The target was a stress-response A/B barrel domain-containing protein from Pseudomonadota.

Target sequence, possibly a single domain of the protein: MIRQITLIRFKPKVGTDQIQAMTDGFNGLANIIPTVSRFEFGPDLEIREDTWDYALVIDFPGEEALFAYRDHPTHLSFVDRFMPLIDEVARVQYLVE

Starting minibinder sequence: NYRILIEAYKQLVKVLAPGIPPNAVAGLETLLDMALGLMDRAEDIEARAEGGRVSPEERRTVDSLKRAANEIASDALASLRRQWEASQ

Predicted starting complex, target first:
Amino acid sequence: MIRQITLIRFKPKVGTDQIQAMTDGFNGLANIIPTVSRFEFGPDLEIREDTWDYALVIDFPGEEALFAYRDHPTHLSFVDRFMPLIDEVARVQYLVE
Amino acid sequence: NYRILIEAYKQLVKVLAPGIPPNAVAGLETLLDMALGLMDRAEDIEARAEGGRVSPEERRTVDSLKRAANEIASDALASLRRQWEASQ
């Protein structure tokens, strides 16, 4: 499997209602992509100061599923809707069992 | 009309909401709101076409937006059906 970890840093004026709307969007995405074995997300706990604001973890069975998700019309519309909230994204993809 | 269909799906989600997890309800509503947003963009292009004619490029954009809205709504309905069936 391919595990994708995405870290998000929001723009300064982004409030909790906007972050919750994005979380609701991720809940919607998770329910329409039955082939992924892990689709986890949530805001940082704010326990420490030097943390990212939000994390997303997705497990894809292979590259074909990863590209199908990336190019899925619903995912593209999600990105179009919520990218304006985002200042920075960090991403890594690696193999897991 | 895709807008009417999407609004009907939103009403169906409200009716079935007590029988499915709250975060799944919120997810379905967000997907359907995204679909309505695409319909709004398509209708804005049509409304701004002065002289009553949408250009060939504008028509392609409008058709693409409406098709994407319908695909999102279809995904949301399928997810609603699965969520409801799982709760039975």

Every structure and every effect on binding described here was computed, not measured in an experiment.

Trial 1 made the substitution M34F in the binder's second helix, and the variant underperformed the starting design in silico by a wide margin. Binder Met34 had rested against Ser77 and Phe78 on a target helix. With phenylalanine there, the binder could not be placed on the target with confidence, so there were no new contacts to examine. Both side chains are hydrophobic, but methionine is slender and flexible, and a rigid ring may have been unable to follow the same surface.

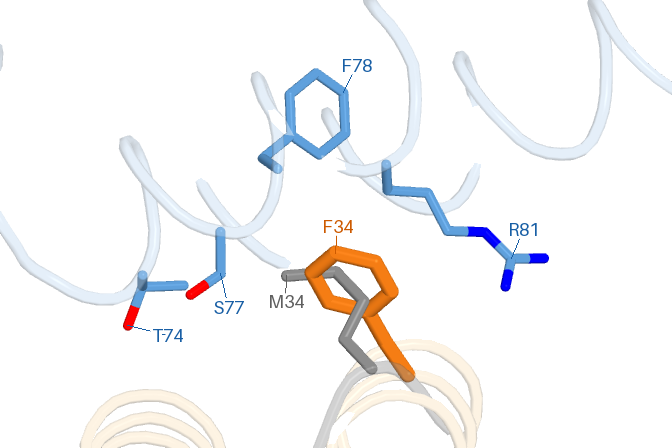
Close-up of M34F with target Thr74, Ser77, Phe78 and Arg81, showing the old side chain in gray, the new one in orange and the target's residues in blue. The close-ups each come from a single predicted structure, whose polar contacts are dashed; a bond that most other predictions lack is treated as absent in the text.

Trial 2 combined M34Y with S79D, in the third helix, and the pair was expected to hurt binding severely. In the starting design, binder Met34 lay against target Ser77 and Phe78, while binder Ser79 only grazed target Asn31 and Ile32. The variant gave no reliable model of the complex. Tyrosine may have posed the same problem of shape as phenylalanine, although the charge added at position 79 could also have contributed.

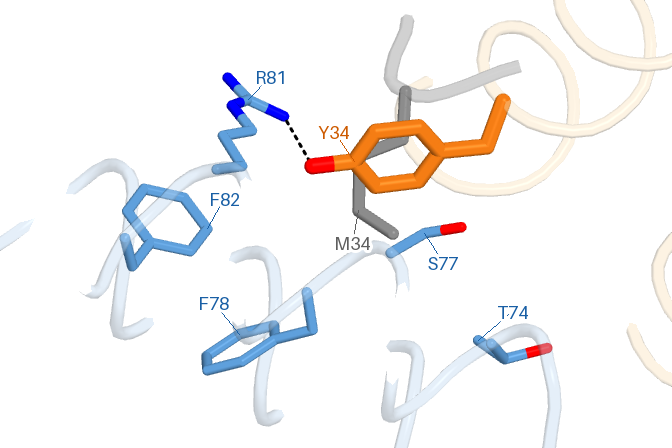
Close-up of M34Y with target Thr74, Ser77, Phe78, Arg81 and Phe82.

In trial 3, G27N in the second helix left the binder heavily underperforming the starting design in silico. Binder Gly27 had made only light contact with target Asp24, Asn27 and Gly28, and no trustworthy bound arrangement emerged once it became asparagine. Glycine has no side chain, which lets two helices approach closely. Its sparse contacts may therefore have marked a spot with no room for anything larger.

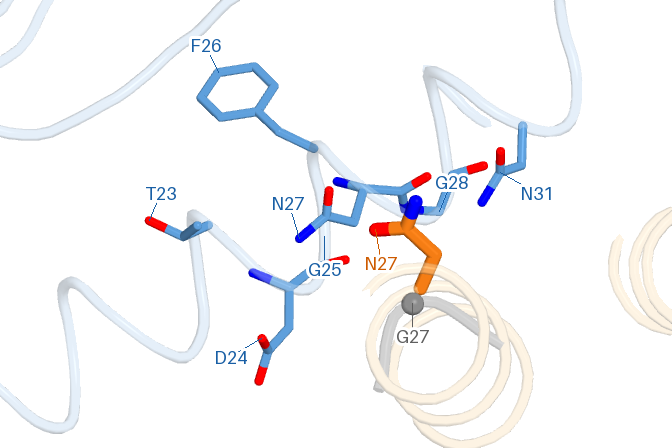
Close-up of G27N, overlaid on the earlier design's pose, with target Asp24, Asn27, Gly28 and their neighbours.

Trial 4 introduced G27K and L31K, one helical turn apart, and together they were expected to hurt binding greatly. Binder Leu31 had covered target Gly28, which binder Gly27 also approached. How the double variant would sit on the target was left uncertain. A glycine in a target helix exposes a flat patch of backbone that suits a nonpolar partner, and long, charged lysines plausibly crowded that patch or were costly to bury there. Their separate effects could not be told apart.

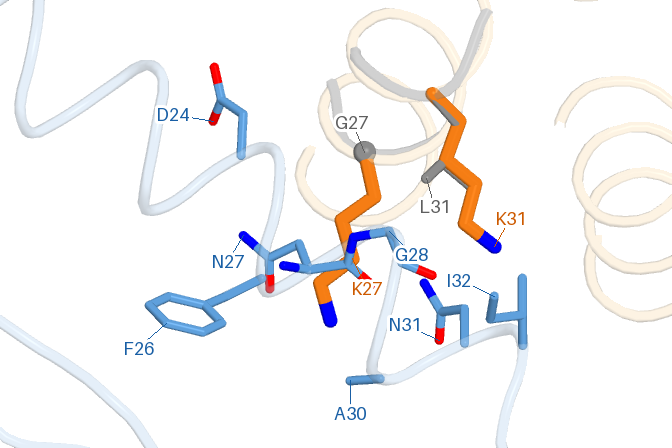
Close-up of L31K and G27K, overlaid on the earlier design's pose, with target residues including Asp24, Asn27, Gly28 and Ile32.

Trial 5 changed the third helix with D75I and R82W, and the result greatly underperformed the starting design in silico. Binder Asp75 had lain against target Ile32 and hydrogen-bonded to target Thr74, while binder Arg82 had donated a hydrogen bond to the backbone of target Asn31. No dependable complex was predicted for the variant. Isoleucine cannot hydrogen-bond through its side chain, and tryptophan lacks arginine's flexible reach, so the loss of either polar link could have been responsible.

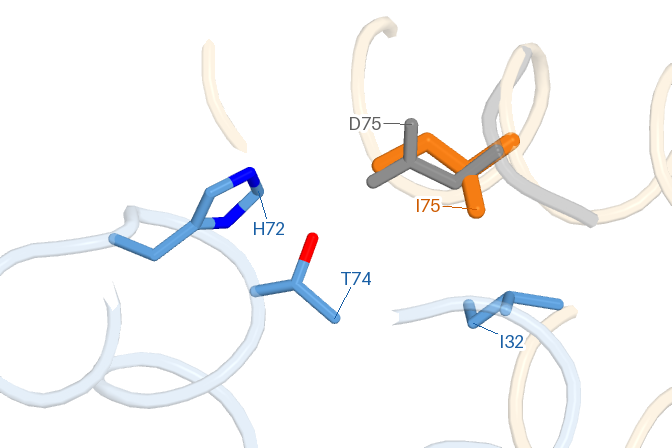
Close-up of D75I with target Ile32, His72 and Thr74.

Trial 6 tested D75R alone, a substitution expected to hurt binding badly. The short, acidic binder Asp75 had fitted beside target Ile32 while accepting a hydrogen bond from target Thr74, whereas the arginine variant had no well-defined position on the target. Arginine is much longer, carries the opposite charge and donates hydrogen bonds, and any of these differences might have spoiled the fit. The starting design remained the best design so far.

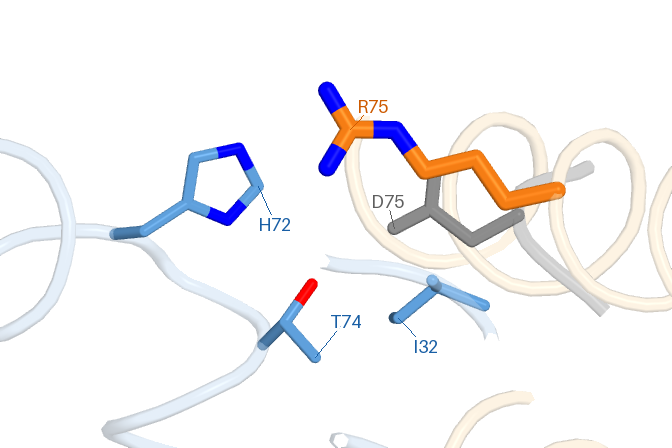
Close-up of D75R with target Ile32, His72 and Thr74.

Trial 7 paired A76V with S79Y in the third helix, and the variant outperformed the starting design in silico by a wide margin. Binder position 76 made no consistent contact with the target as either alanine or valine. At position 79, serine had only brushed target Asn31 and Ile32, but tyrosine settled against Asn31. Elsewhere, binder Asn23 gained a hydrogen bond to target Asn27, and binder Leu31 reached target Ile32. Binder Ala26 lost its contact with target Asp24, and binder Gln83 lost its hydrogen bond to target Asn31.

An aromatic ring can lie along an asparagine's flat amide, so tyrosine may have filled a gap that serine was too short to span. Valine could also have helped indirectly by adjusting how the binder's helices fitted together, and neither substitution was tested alone. Both were carried forward in the best design so far.

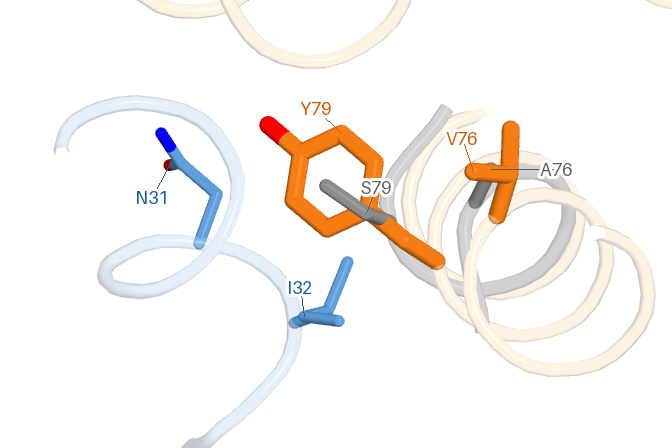
Close-up of S79Y and A76V with target Asn31 and Ile32.

Trial 8 added M34Q and R82W to that design, and the combination was expected to hurt binding severely. Before the change, binder Met34 lay against target Ser77, Phe78 and Arg81, while binder Arg82 only skimmed target Asn31 and Ile32. Afterwards the binding arrangement was too uncertain to interpret. Glutamine is close to methionine in length but ends in a polar amide, probably a poor partner for target Phe78. The bulky tryptophan may have shared the blame.

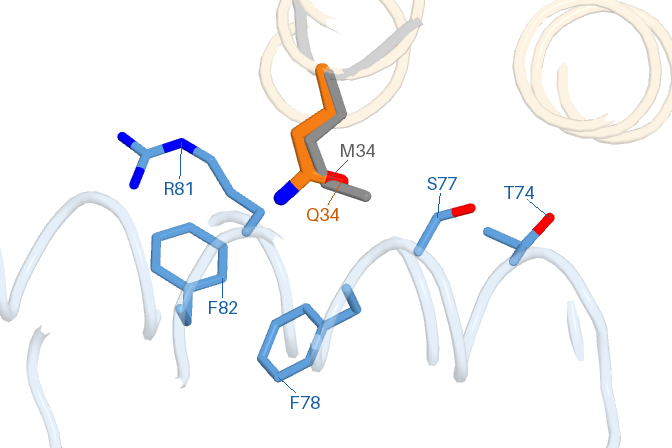
Close-up of M34Q, overlaid on the earlier design's pose, with target Thr74, Ser77, Phe78, Arg81 and Phe82.

Trial 9 made the single substitution L38H in the second helix, which was expected to help binding relative to the best design so far. Binder Leu38 had made only glancing contact with target Ser77 and Asp80. Histidine both pressed against Ser77 and hydrogen-bonded to it. Binder Leu31 also gained contact with target Thr74, while the hydrogen bond between binder Asn23 and target Asn27 disappeared. This part of the target is polar, and a ring with hydrogen-bonding nitrogens probably matched it better than a purely hydrocarbon side chain. L38H was kept alongside A76V and S79Y.

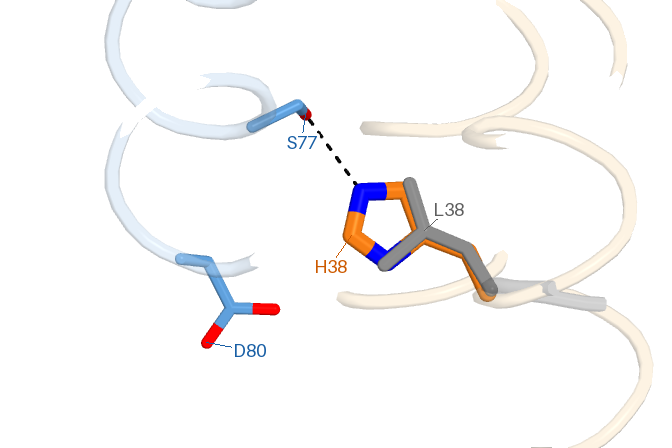
Close-up of L38H with target Ser77 and Asp80.

With L31I, trial 10 markedly underperformed the updated design in silico. Binder Leu31 had bridged target Gly28, Ile32 and Thr74, touching both helices of the site. Isoleucine kept the contacts with Gly28 and Thr74 but lost the one with Ile32. The two side chains are equal in size, but isoleucine branches closer to the backbone, so the result suggested that this position depended on shape as well as on hydrophobicity.

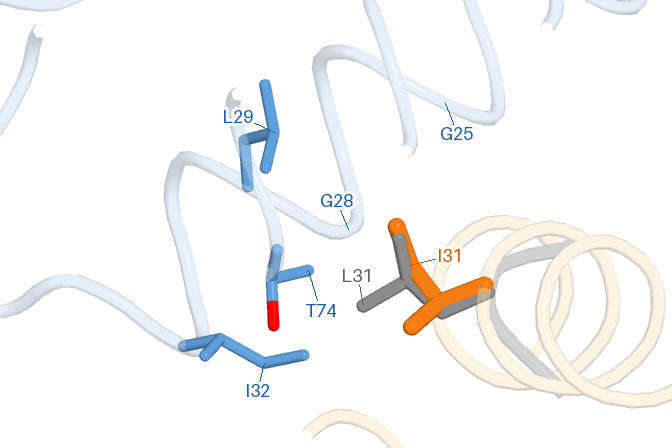
Close-up of L31I with target Gly25, Gly28, Leu29, Ile32 and Thr74.

Trial 11 brought N23H and T30K into the second helix, and the pair was expected to hurt binding. Binder position 23 rested on target Asn27 as either asparagine or histidine. Binder Thr30 had sat against target Asp24 and Gly25, and lysine kept those contacts while extending to target Ala21. No salt bridge with Asp24 appeared, despite the opposite charges. The contacts did not explain the decline, and it could not be assigned to either substitution.

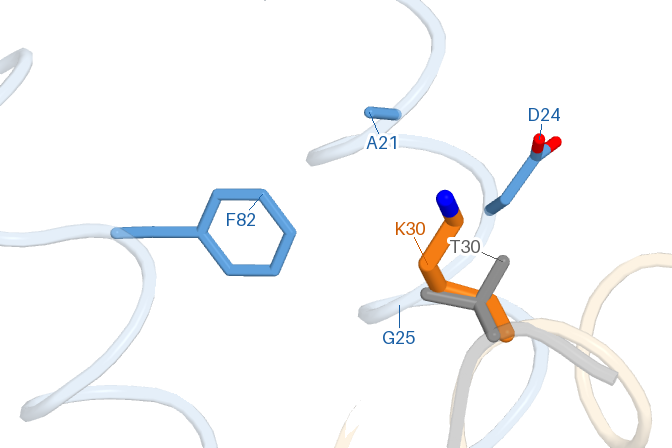
Close-up of T30K with target Ala21, Asp24, Gly25 and Phe82.

In trial 12, the L28T variant substantially underperformed the best design so far in silico. Binder Leu28, in the second helix, had lightly touched target Gly28 and Ile32, and threonine grazed only Gly28. The larger changes lay elsewhere. Binder Asn23 and Ala24 gained backbone hydrogen bonds to target Asn31, and binder Ala26 came against target Asn27. Meanwhile, binder Asn23 left target Asn27, and binder Arg82 lost its hydrogen bond to the backbone of target Asn31.

This pattern suggested that the start of the second helix had shifted. Threonine is smaller, more polar and less favorable in a helix than leucine, so Leu28 may have served mainly to hold the binder's own shape.

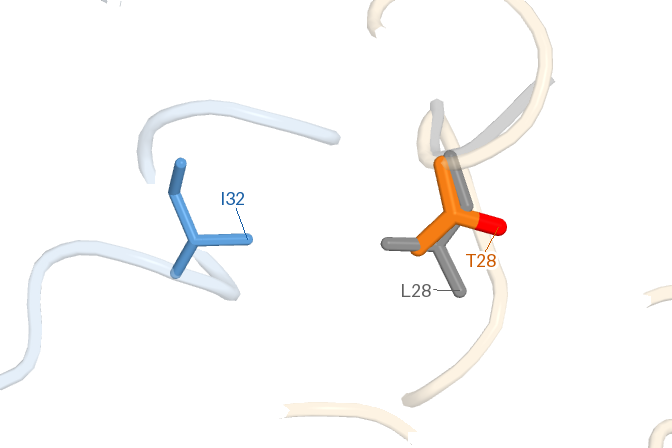
Close-up of L28T with target Ile32.

Trial 13 tested D75W, which was expected to hurt binding greatly. Binder Asp75 had still been touching target Ile32 and hydrogen-bonding to target Thr74, and with tryptophan the binder found no convincing placement. A large indole ring probably could neither fit that space nor replace aspartate as a hydrogen-bond acceptor. The isoleucine and arginine tried earlier also lacked an acceptor, which was consistent with a need for that bond.

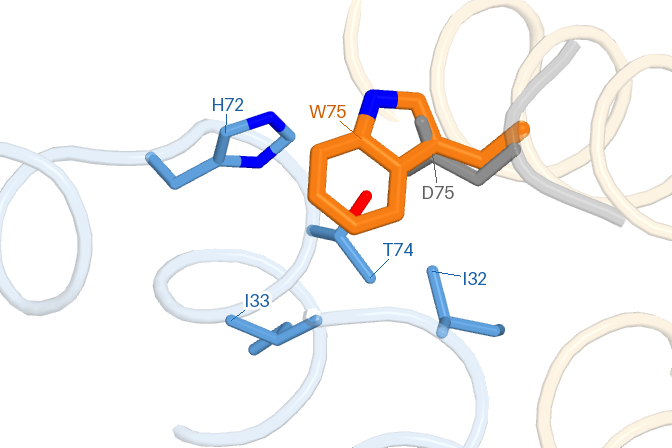
Close-up of D75W with target Ile32, Ile33, His72 and Thr74.

Trial 14 introduced M34W, and in silico it underperformed the best design so far by a large margin. Tryptophan retained the contacts of binder Met34 with target Ser77, Phe78 and Arg81, and added target Gly25 and Phe82. Its neighbours lost ground, however. Binder Thr30 came away from target Gly25, binder His38 no longer pressed against target Ser77, and binder Arg41 lost its salt bridge with target Asp80. The ring seemed to act as a wedge, touching more of the target while displacing the rest of the helix. Such crowding could also have accounted for the phenylalanine and tyrosine variants.

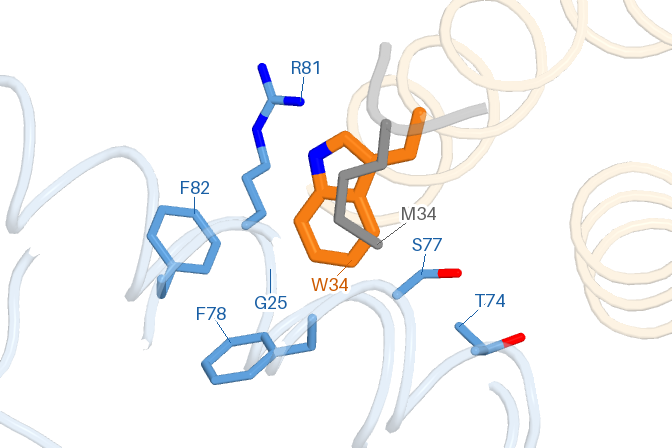
Close-up of M34W with target Gly25, Thr74, Ser77, Phe78, Arg81 and Phe82.

Trial 15 joined G27H in the second helix with A68Q in the third, a combination expected to hurt binding badly. Binder Gly27 had sat just within reach of target Asp24, Asn27 and Gly28, and binder Ala68 had grazed target Ser77. The variant's complex could not be modelled reliably. As with asparagine and lysine, a side chain at position 27 may have kept the helices apart, although an effect of Gln68 could not be excluded.

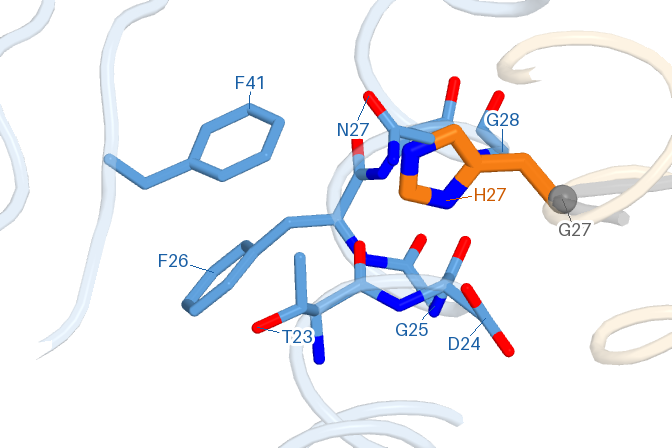
Close-up of G27H, overlaid on the earlier design's pose, with target Asp24, Asn27, Gly28 and nearby residues.

Trial 16 made the substitution N23D, and the variant performed about the same in silico as the best design so far. Binder position 23 lay against target Asn27 both before and after. Aspartate has nearly the shape of asparagine, and this contact appeared indifferent to the added charge. The substitution was not carried forward.

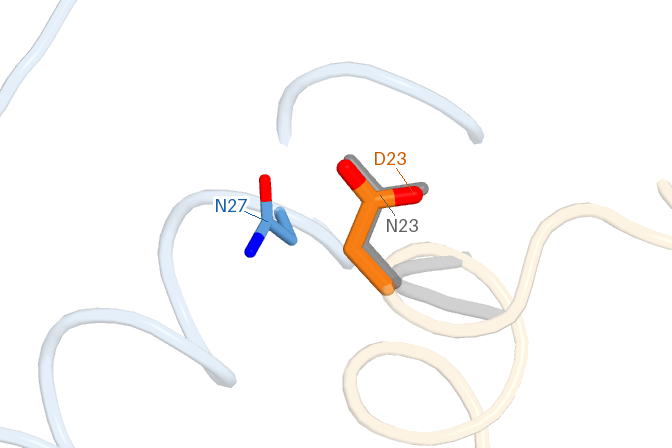
Close-up of N23D with target Asn27.

The best design overall was the one from trial 9, carrying L38H, A76V and S79Y. It far outperformed the starting design in silico, and its interface was predicted with confidence.

Final sequence: NYRILIEAYKQLVKVLAPGIPPNAVAGLETLLDMALGHMDRAEDIEARAEGGRVSPEERRTVDSLKRAANEIASDVLAYLRRQWEASQ

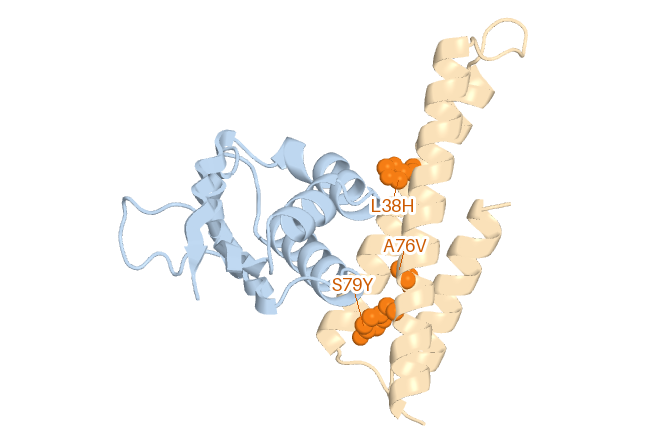
The whole final complex, with the target in pale blue, the binder in pale orange and the side chains changed by L38H, A76V and S79Y as orange spheres.

The predictions favored a binder with a closely fitted centre and polar contacts around it. On the binder's second helix, that meant glycine at 27 for a close approach, leucine at 31 across target Gly28, Ile32 and Thr74, and a flexible, nonpolar methionine at 34 against target Ser77, Phe78 and Arg81. Beside these, a hydrogen-bonding histidine at 38 suited target Ser77, and binder Arg41 paired with target Asp80. On the third helix, the predictions favored a short hydrogen-bond acceptor, Asp75, facing target Thr74. They also favored binder Tyr79 against target Asn31, tested only together with Val76, while binder Arg82 reached the backbone of that same target residue.

The changes to avoid in the binder, by these predictions, were added bulk at 27, threonine in place of the supporting Leu28, isoleucine at 31, aromatic rings at 34 and large replacements for Asp75. Extra contacts at one position were not favored when they came at the expense of the fit around it.